The target was GrlR, a bacterial negative regulator of type III secretion. The site lay mainly across its β-strands and took in parts of the adjoining loops, and the binder was a 112-residue nanobody.

Target sequence: MTVEALWSVEFVSNAGDVGAGVAIFENGNIYGGDGTYYYTGKYKIANSQVDATVKVVHYAGQPLSIFGHDPQPFDLTIGGPVSDSVMNLAGIRMDDVSKHMGLRLTKRAELP

Starting nanobody: EVQLVESGGGLVQAGGSLRLSCVASGIDVSKSFLAWYRQPPGNERDWVATIGRRLLTYADSVKGRFTVSRDNAKNTLYLQMNSLEPEDTATYYCWDYFRFIWGQGTLVTVSS

Predicted complex (target, then binder):
Amino acid sequence: MTVEALWSVEFVSNAGDVGAGVAIFENGNIYGGDGTYYYTGKYKIANSQVDATVKVVHYAGQPLSIFGHDPQPFDLTIGGPVSDSVMNLAGIRMDDVSKHMGLRLTKRAELP
Amino acid sequence: EVQLVESGGGLVQAGGSLRLSCVASGIDVSKSFLAWYRQPPGNERDWVATIGRRLLTYADSVKGRFTVSRDNAKNTLYLQMNSLEPEDTATYYCWDYFRFIWGQGTLVTVSS
């Protein structure tokens, strides 16, 4: 309920690369992107935890993600404790758990 | 004031074992997304292993030889290193993905 908003996302991979983007959480759906990739997904809230699955797709620039050369779409499982202002979440590549990231989401705007 | 302090480094013969500690303050290790990295002399930091609530994974170069664990009562992350090789020589750091902070590092030297 409190998670429905526009969020900024700061993320760092286990390879040490950093990035940032924006994401919208609305009605069980996630939409977002950065300068290179866009994101679509779904989330659920239970027991003060968010769990999400997000598809990441290259749309512009060099196909270099925070995990390296990623020209093909990939999926993330994302989870962590819910908060109404800042969420600290873990992201894990569904195709390779050795590729993972930390995400810090900060609420920036209410949805129109 | 969040702090990570590594200890337990030293000189060890090839084939030997060593256990590193990362004592945390200002954060709860049981709710954190933490990693070990290492920086060989003159090189970049390399990812070694990661532990989170739903993740425990290792770099291929250390699988079967290194084990990460935590002691929540002591708020401490451990790295057990067995079957050490000269190429394991590095300064070892712990890292907090949620807070983007490093410890000061502890030096491990493996002699042949």

All structures and changes in affinity came from computational prediction, and none was measured experimentally. Residues were numbered sequentially along each chain, not by an antibody scheme. Every mutation was in the nanobody, and each mutant was built on and compared with the parent, the best design up to that point.

T50H replaced a CDR2 threonine that packed against the target's His100 and hydrogen-bonded to it. Predicted affinity decreased. The mutant could not be placed reliably on GrlR, perhaps because an imidazole ring was too bulky to keep the threonine's bonding geometry.

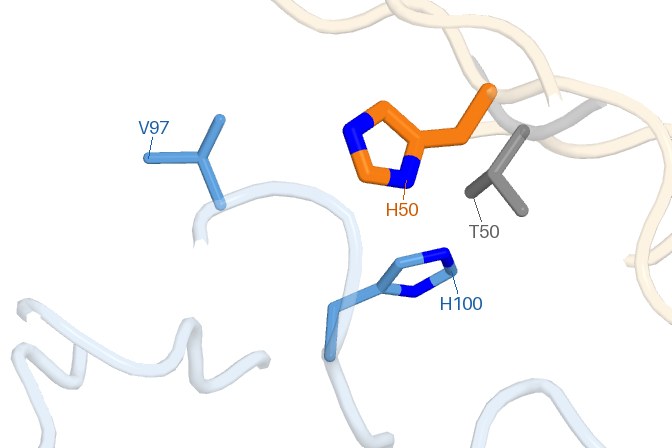
T50H beside target Val97 and His100, with the old side chain gray, the new one orange and target residues blue, as in all close-ups. Throughout, dashed lines are the polar contacts of just the one model drawn; the text counts only contacts that most of the models share.

F33W+R54E+F98V altered all three CDRs. Phe33 had rested on GrlR's Ala90, His100, Met101 and Gly102, Arg54 had formed a salt bridge with its Asp51, and Phe98 had touched its Asn88 and Leu89. The combination lowered predicted affinity and left the binding mode uncertain. Charge repulsion, crowding by tryptophan or the shorter reach of valine could each have contributed.

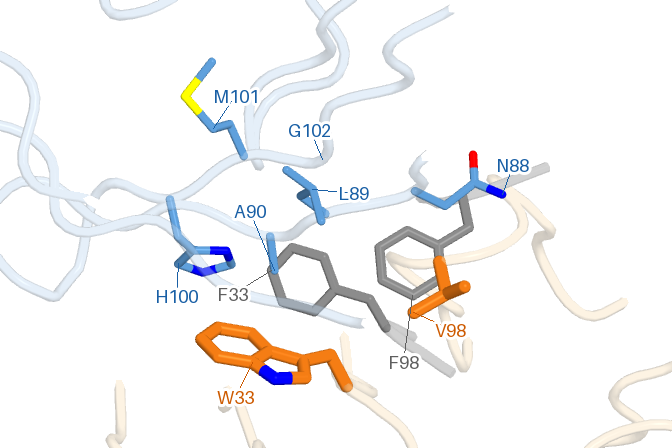
F33W and F98V with target Asn88, Leu89, Ala90 and His100 to Gly102.

F100G removed a CDR3 ring that lay against the target's Val12. A decrease in predicted affinity followed, with no dependable model of the complex. Glycine probably left the valine uncovered and may have loosened the loop.

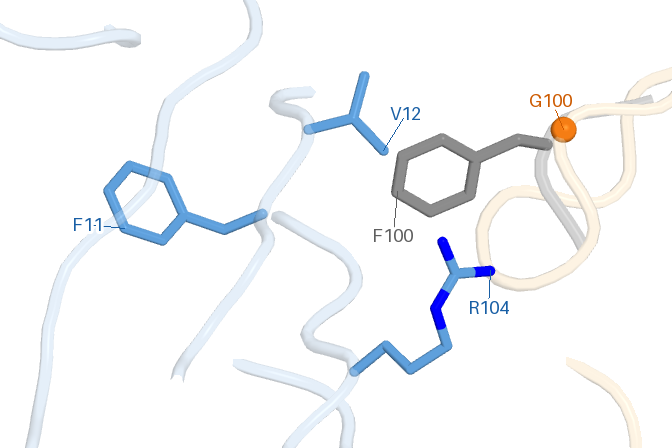
F100G, overlaid on the parent's pose, with target Phe11, Val12 and Arg104.

Y97S shortened the CDR3 residue that packed on GrlR's Val12, Asn14, His100 and Gly102. Predicted affinity fell. The docking was ambiguous, and serine was presumably too small to span this patch.

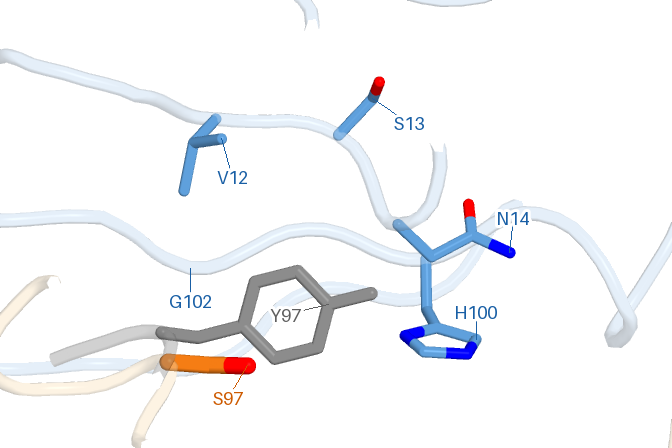
Y97S with target Val12 to Asn14, His100 and Gly102.

Y97R offered the same patch a long, charged side chain in place of tyrosine. This decreased predicted affinity, and no clear pose emerged. Length alone apparently could not replace a ring, and burying a charge may have been costly.

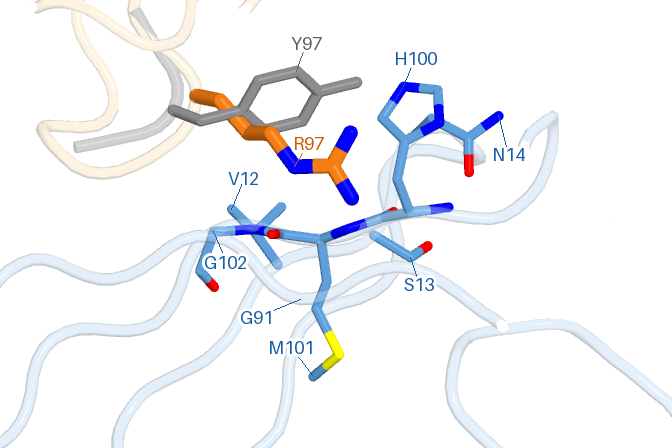
Y97R, overlaid on the parent's pose, with target Val12 to Asn14, Gly91 and His100 to Gly102.

Y97F removed only the hydroxyl from the tyrosine on that patch. Predicted affinity increased greatly, and the mutant became the parent. Phe97 kept the contacts with target Asn14, His100 and Gly102 and exchanged Val12 for Met101. The patch seemed to suit a nonpolar ring, possibly because the hydroxyl had shed water without gaining a bonding partner. Elsewhere, the nanobody's Arg54 lost its salt bridge to target Asp51, which now paired with Arg53.

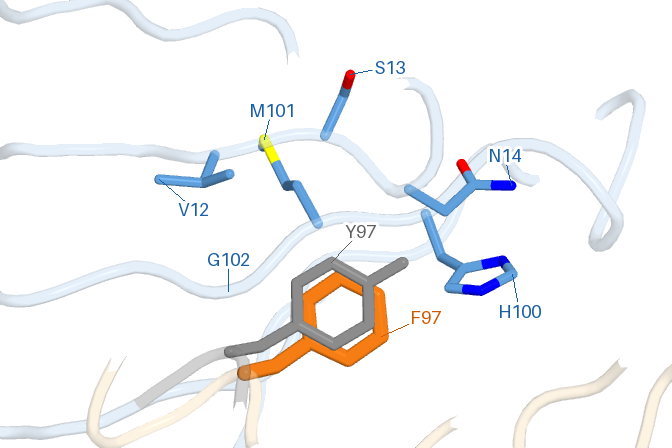
Y97F with target Val12 to Asn14 and His100 to Gly102.

R53L+L55F+F98Y changed that Arg53, together with Leu55, which packed on GrlR's Ile92, Val97 and His100, and Phe98, which lay on its Asn88, Leu89 and Ala90. Predicted affinity dropped sharply. With no trustworthy structure, the loss of the salt bridge could not be separated from the effects of the two larger side chains.

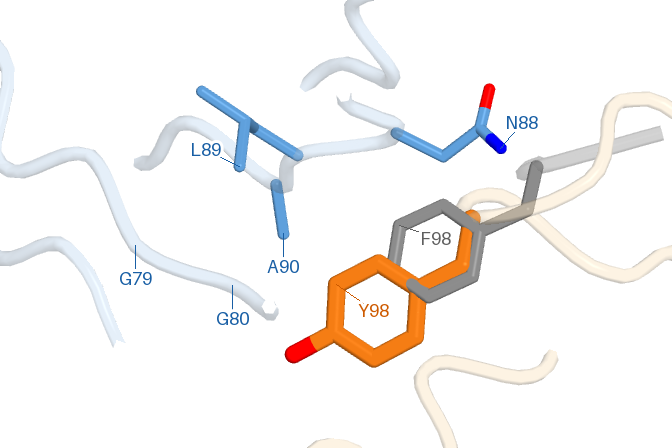
F98Y with target Gly79, Gly80 and Asn88 to Ala90.

In T57W+F97L+F100L, a threonine touching target Val97 was enlarged, and leucines replaced both Phe97 on its patch and Phe100, now against target Val12 and Arg104. The result was a large decrease in predicted affinity and an unresolved pose. Leucine may have covered the strands less well than a flat ring, or tryptophan may not have fitted.

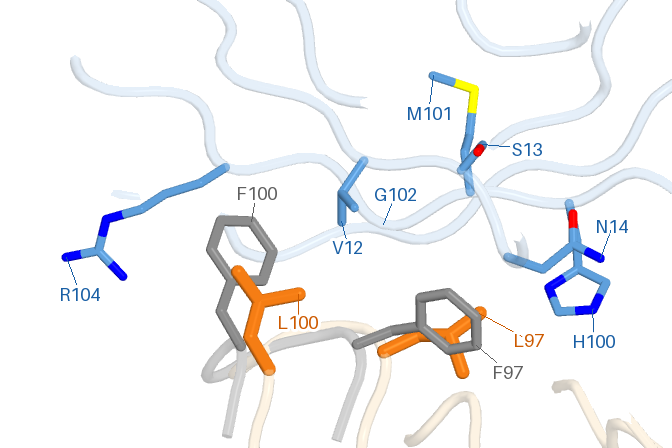
F97L and F100L with target Val12 to Asn14, His100 to Gly102 and Arg104.

L55A trimmed the CDR2 leucine lying on GrlR's Ile92, Val97 and His100. This single mutation greatly decreased predicted affinity. Although its placement was uncertain, a methyl group was probably too short to reach this largely hydrophobic cluster.

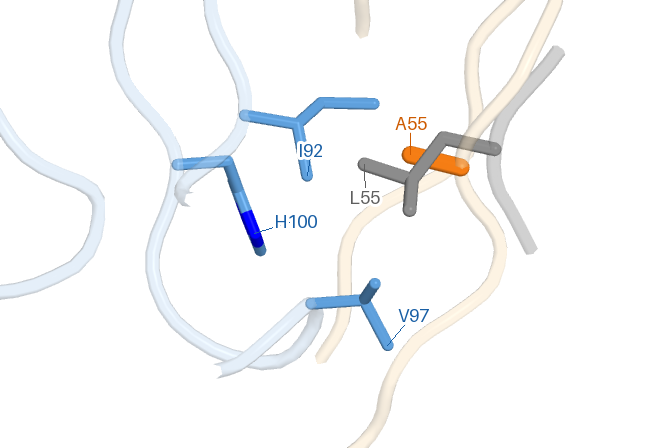
L55A with target Ile92, Val97 and His100.

F98I+F100N replaced two CDR3 rings, the first packed on target Asn88 to Ala90 and the second on target Val12 and Arg104. Predicted affinity was much lower, and no convincing complex formed in the model. Both replacements were smaller, so lost packing at either position was plausible.

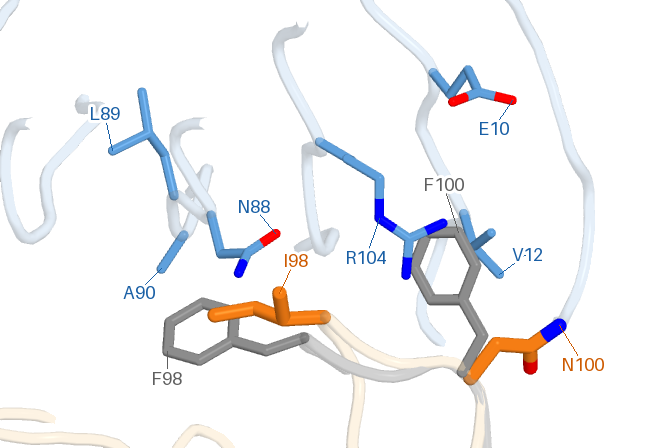
F98I and F100N, overlaid on the parent's pose, with target Glu10, Val12, Asn88 to Ala90 and Arg104.

F33E+F98Y+R99Q changed the rings that flanked GrlR's Ala90, along with an arginine that only grazed its Arg104. Again predicted affinity decreased steeply, without a settled orientation. Burying a carboxylate where Phe33 had packed was a likely cost, though it was not tested alone.

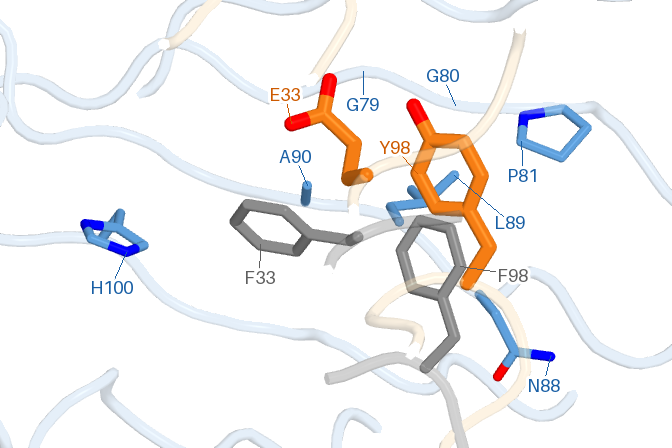
F33E and F98Y with target Gly79 to Pro81, Asn88 to Ala90 and His100.

F33W+F97I altered two phenylalanines that shared the target's His100, Met101 and Gly102. The pair caused a large fall in predicted affinity. No reliable contacts could be assigned, but a wider ring and a β-branched chain may both have sat poorly over the exposed backbone at the glycine.

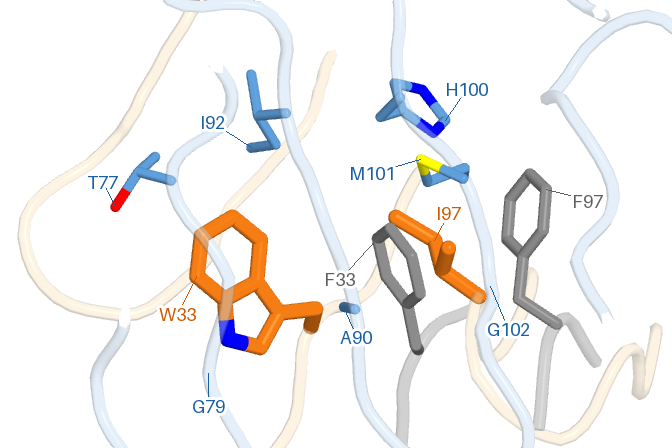
F33W and F97I with target Thr77, Gly79, Ala90, Ile92 and His100 to Gly102.

F33W+L55G+F97Y changed the same two rings and removed the side chain resting on target Ile92, Val97 and His100. Predicted affinity decreased markedly, and the pose was indeterminate. This agreed with the single mutants, which had favored leucine over alanine at 55 and phenylalanine over tyrosine at 97.

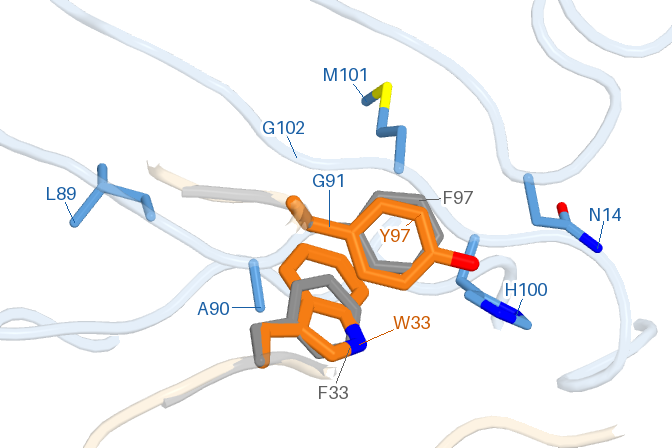
F33W and F97Y, overlaid on the parent's pose, with target Asn14, Leu89 to Gly91 and His100 to Gly102.

T57V+F100R replaced the threonine on GrlR's Val97 and the phenylalanine on its Val12 and Arg104. A large increase in predicted affinity made this the next parent. Val57, with a methyl in place of the hydroxyl, packed on target Ser98 as well as Val97. Arg100 still covered target Val12 and added a hydrogen bond to the backbone of Glu10, despite approaching the like-charged Arg104. Either the better nonpolar match or the new bond could have produced the gain.

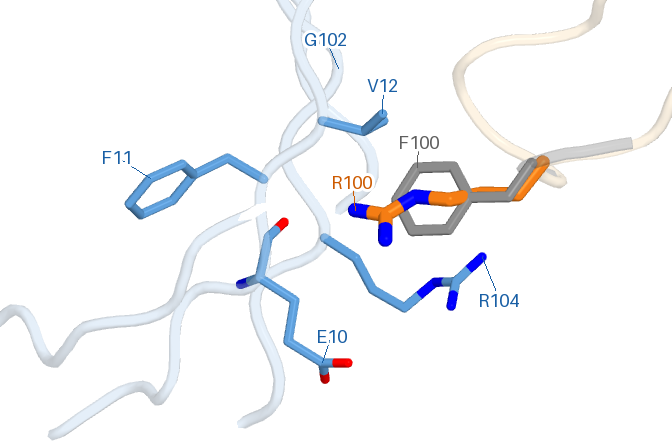
F100R with target Glu10 to Val12, Gly102 and Arg104.

V57A+F98M+R100K changed both new residues at those contacts, plus Phe98, which packed on target Asn88 and Leu89 and now bonded through its backbone to Arg104. Predicted affinity fell steeply, and the model gave no firm arrangement. Reduced packing was one possible cause, and lysine's more limited hydrogen bonding another.

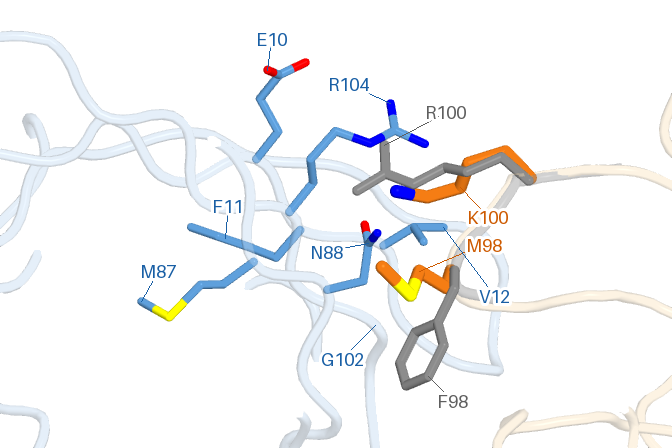
F98M and R100K, overlaid on the parent's pose, with target Glu10 to Val12, Met87, Asn88, Gly102 and Arg104.

R100H changed only the arginine that lay across GrlR's Val12 to the Glu10 backbone. The decrease in predicted affinity was large. The pose was unreliable, but histidine was probably too short to make that bond and too polar to pack as phenylalanine had.

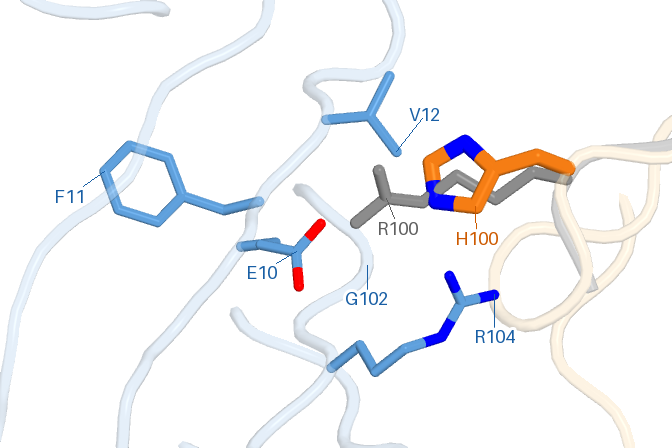
R100H, overlaid on the parent's pose, with target Glu10 to Val12, Gly102 and Arg104.

F33Y+R53P added a hydroxyl to the ring on target Ala90 and His100 to Gly102, and removed the arginine paired with target Asp51. Together they strongly decreased predicted affinity, leaving no well-defined complex. A buried hydroxyl, the lost ion pair or distortion of CDR2 by proline could have been responsible.

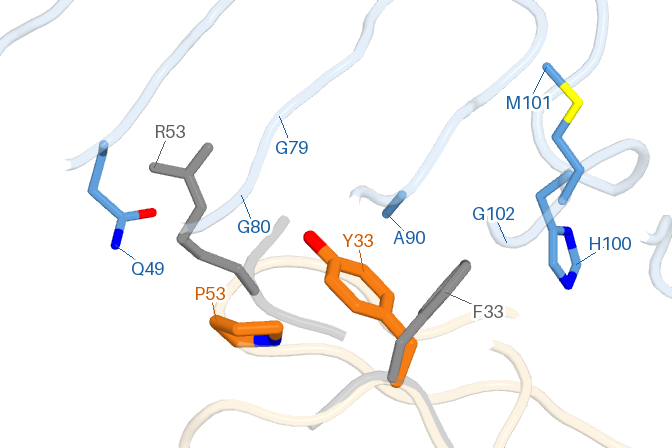
F33Y and R53P, overlaid on the parent's pose, with target Gln49, Gly79, Gly80, Ala90 and His100 to Gly102.

G52Y+R54S+L55F remodelled CDR2, where Gly52 had no consistent contact, Arg54 only brushed GrlR's Asp51 and Ile92, and Leu55 packed on its Ile92, Val97 and His100. Predicted affinity increased, and the mutations were kept. Tyr52 reached target Ala90, Phe55 retained the leucine's partners, and Ser54 made no lasting contact. The added aromatic surface may have outweighed the loss of Arg53's salt bridge, although no mutation was isolated. Phe55 had also appeared in R53L+L55F+F98Y, so its effect depended on context or had been masked there.

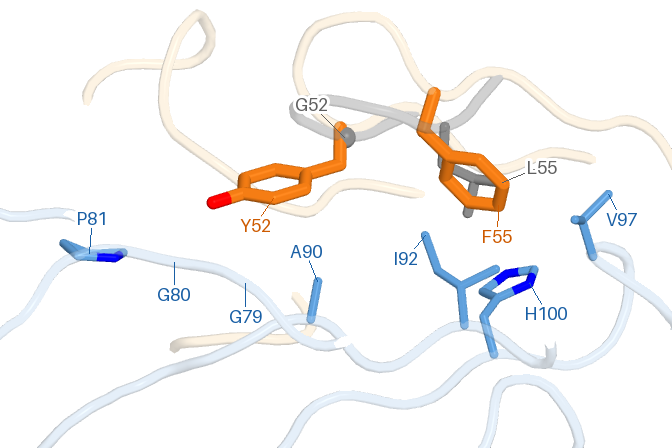
G52Y and L55F with target Gly79 to Pro81, Ala90, Ile92, Val97 and His100.

This mutant, G52Y+R54S+L55F+T57V+Y97F+F100R relative to the start, was the best overall, with a confidently modelled interface and much higher predicted affinity.

Final nanobody: EVQLVESGGGLVQAGGSLRLSCVASGIDVSKSFLAWYRQPPGNERDWVATIYRSFLVYADSVKGRFTVSRDNAKNTLYLQMNSLEPEDTATYYCWDFFRRIWGQGTLVTVSS

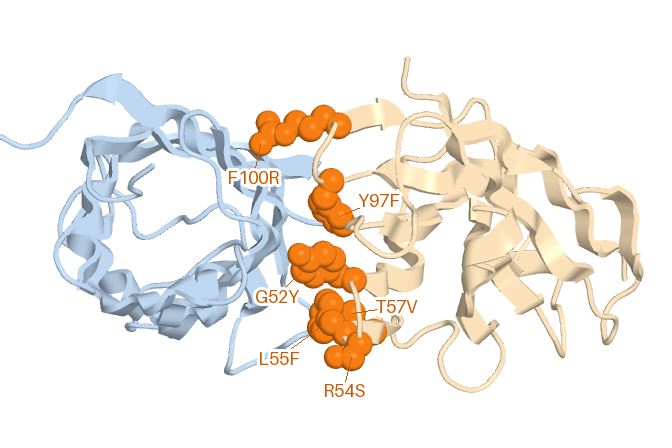
The final complex, with GrlR pale blue, the nanobody pale orange and the mutated side chains as orange spheres.

The predictions favored a largely aromatic surface gathered around GrlR's His100 and Gly102. The nanobody's Phe33 and Phe97 covered these residues, Phe98 lay on target Asn88 and Leu89, and Tyr52 reached Ala90. Position 55 called for a sizeable hydrophobic side chain against target Ile92 and Val97, with Val57 nearby. Polar anchors ran from Thr50 to target His100, Arg53 to Gln49, and Arg100 to the Glu10 backbone, while framework Tyr37 and Trp47, which were never varied, met target Asn14.

Single mutants argued against a hydroxyl, a charge or a small residue at nanobody position 97, alanine at 55, histidine at 50, and glycine or histidine at 100. Replacing Phe33, Arg53 or Phe98 was disfavored only in combinations, which was weaker evidence. Both increases in predicted affinity after the start that broke a salt bridge to target Asp51 suggested that close packing mattered more here than any one ion pair.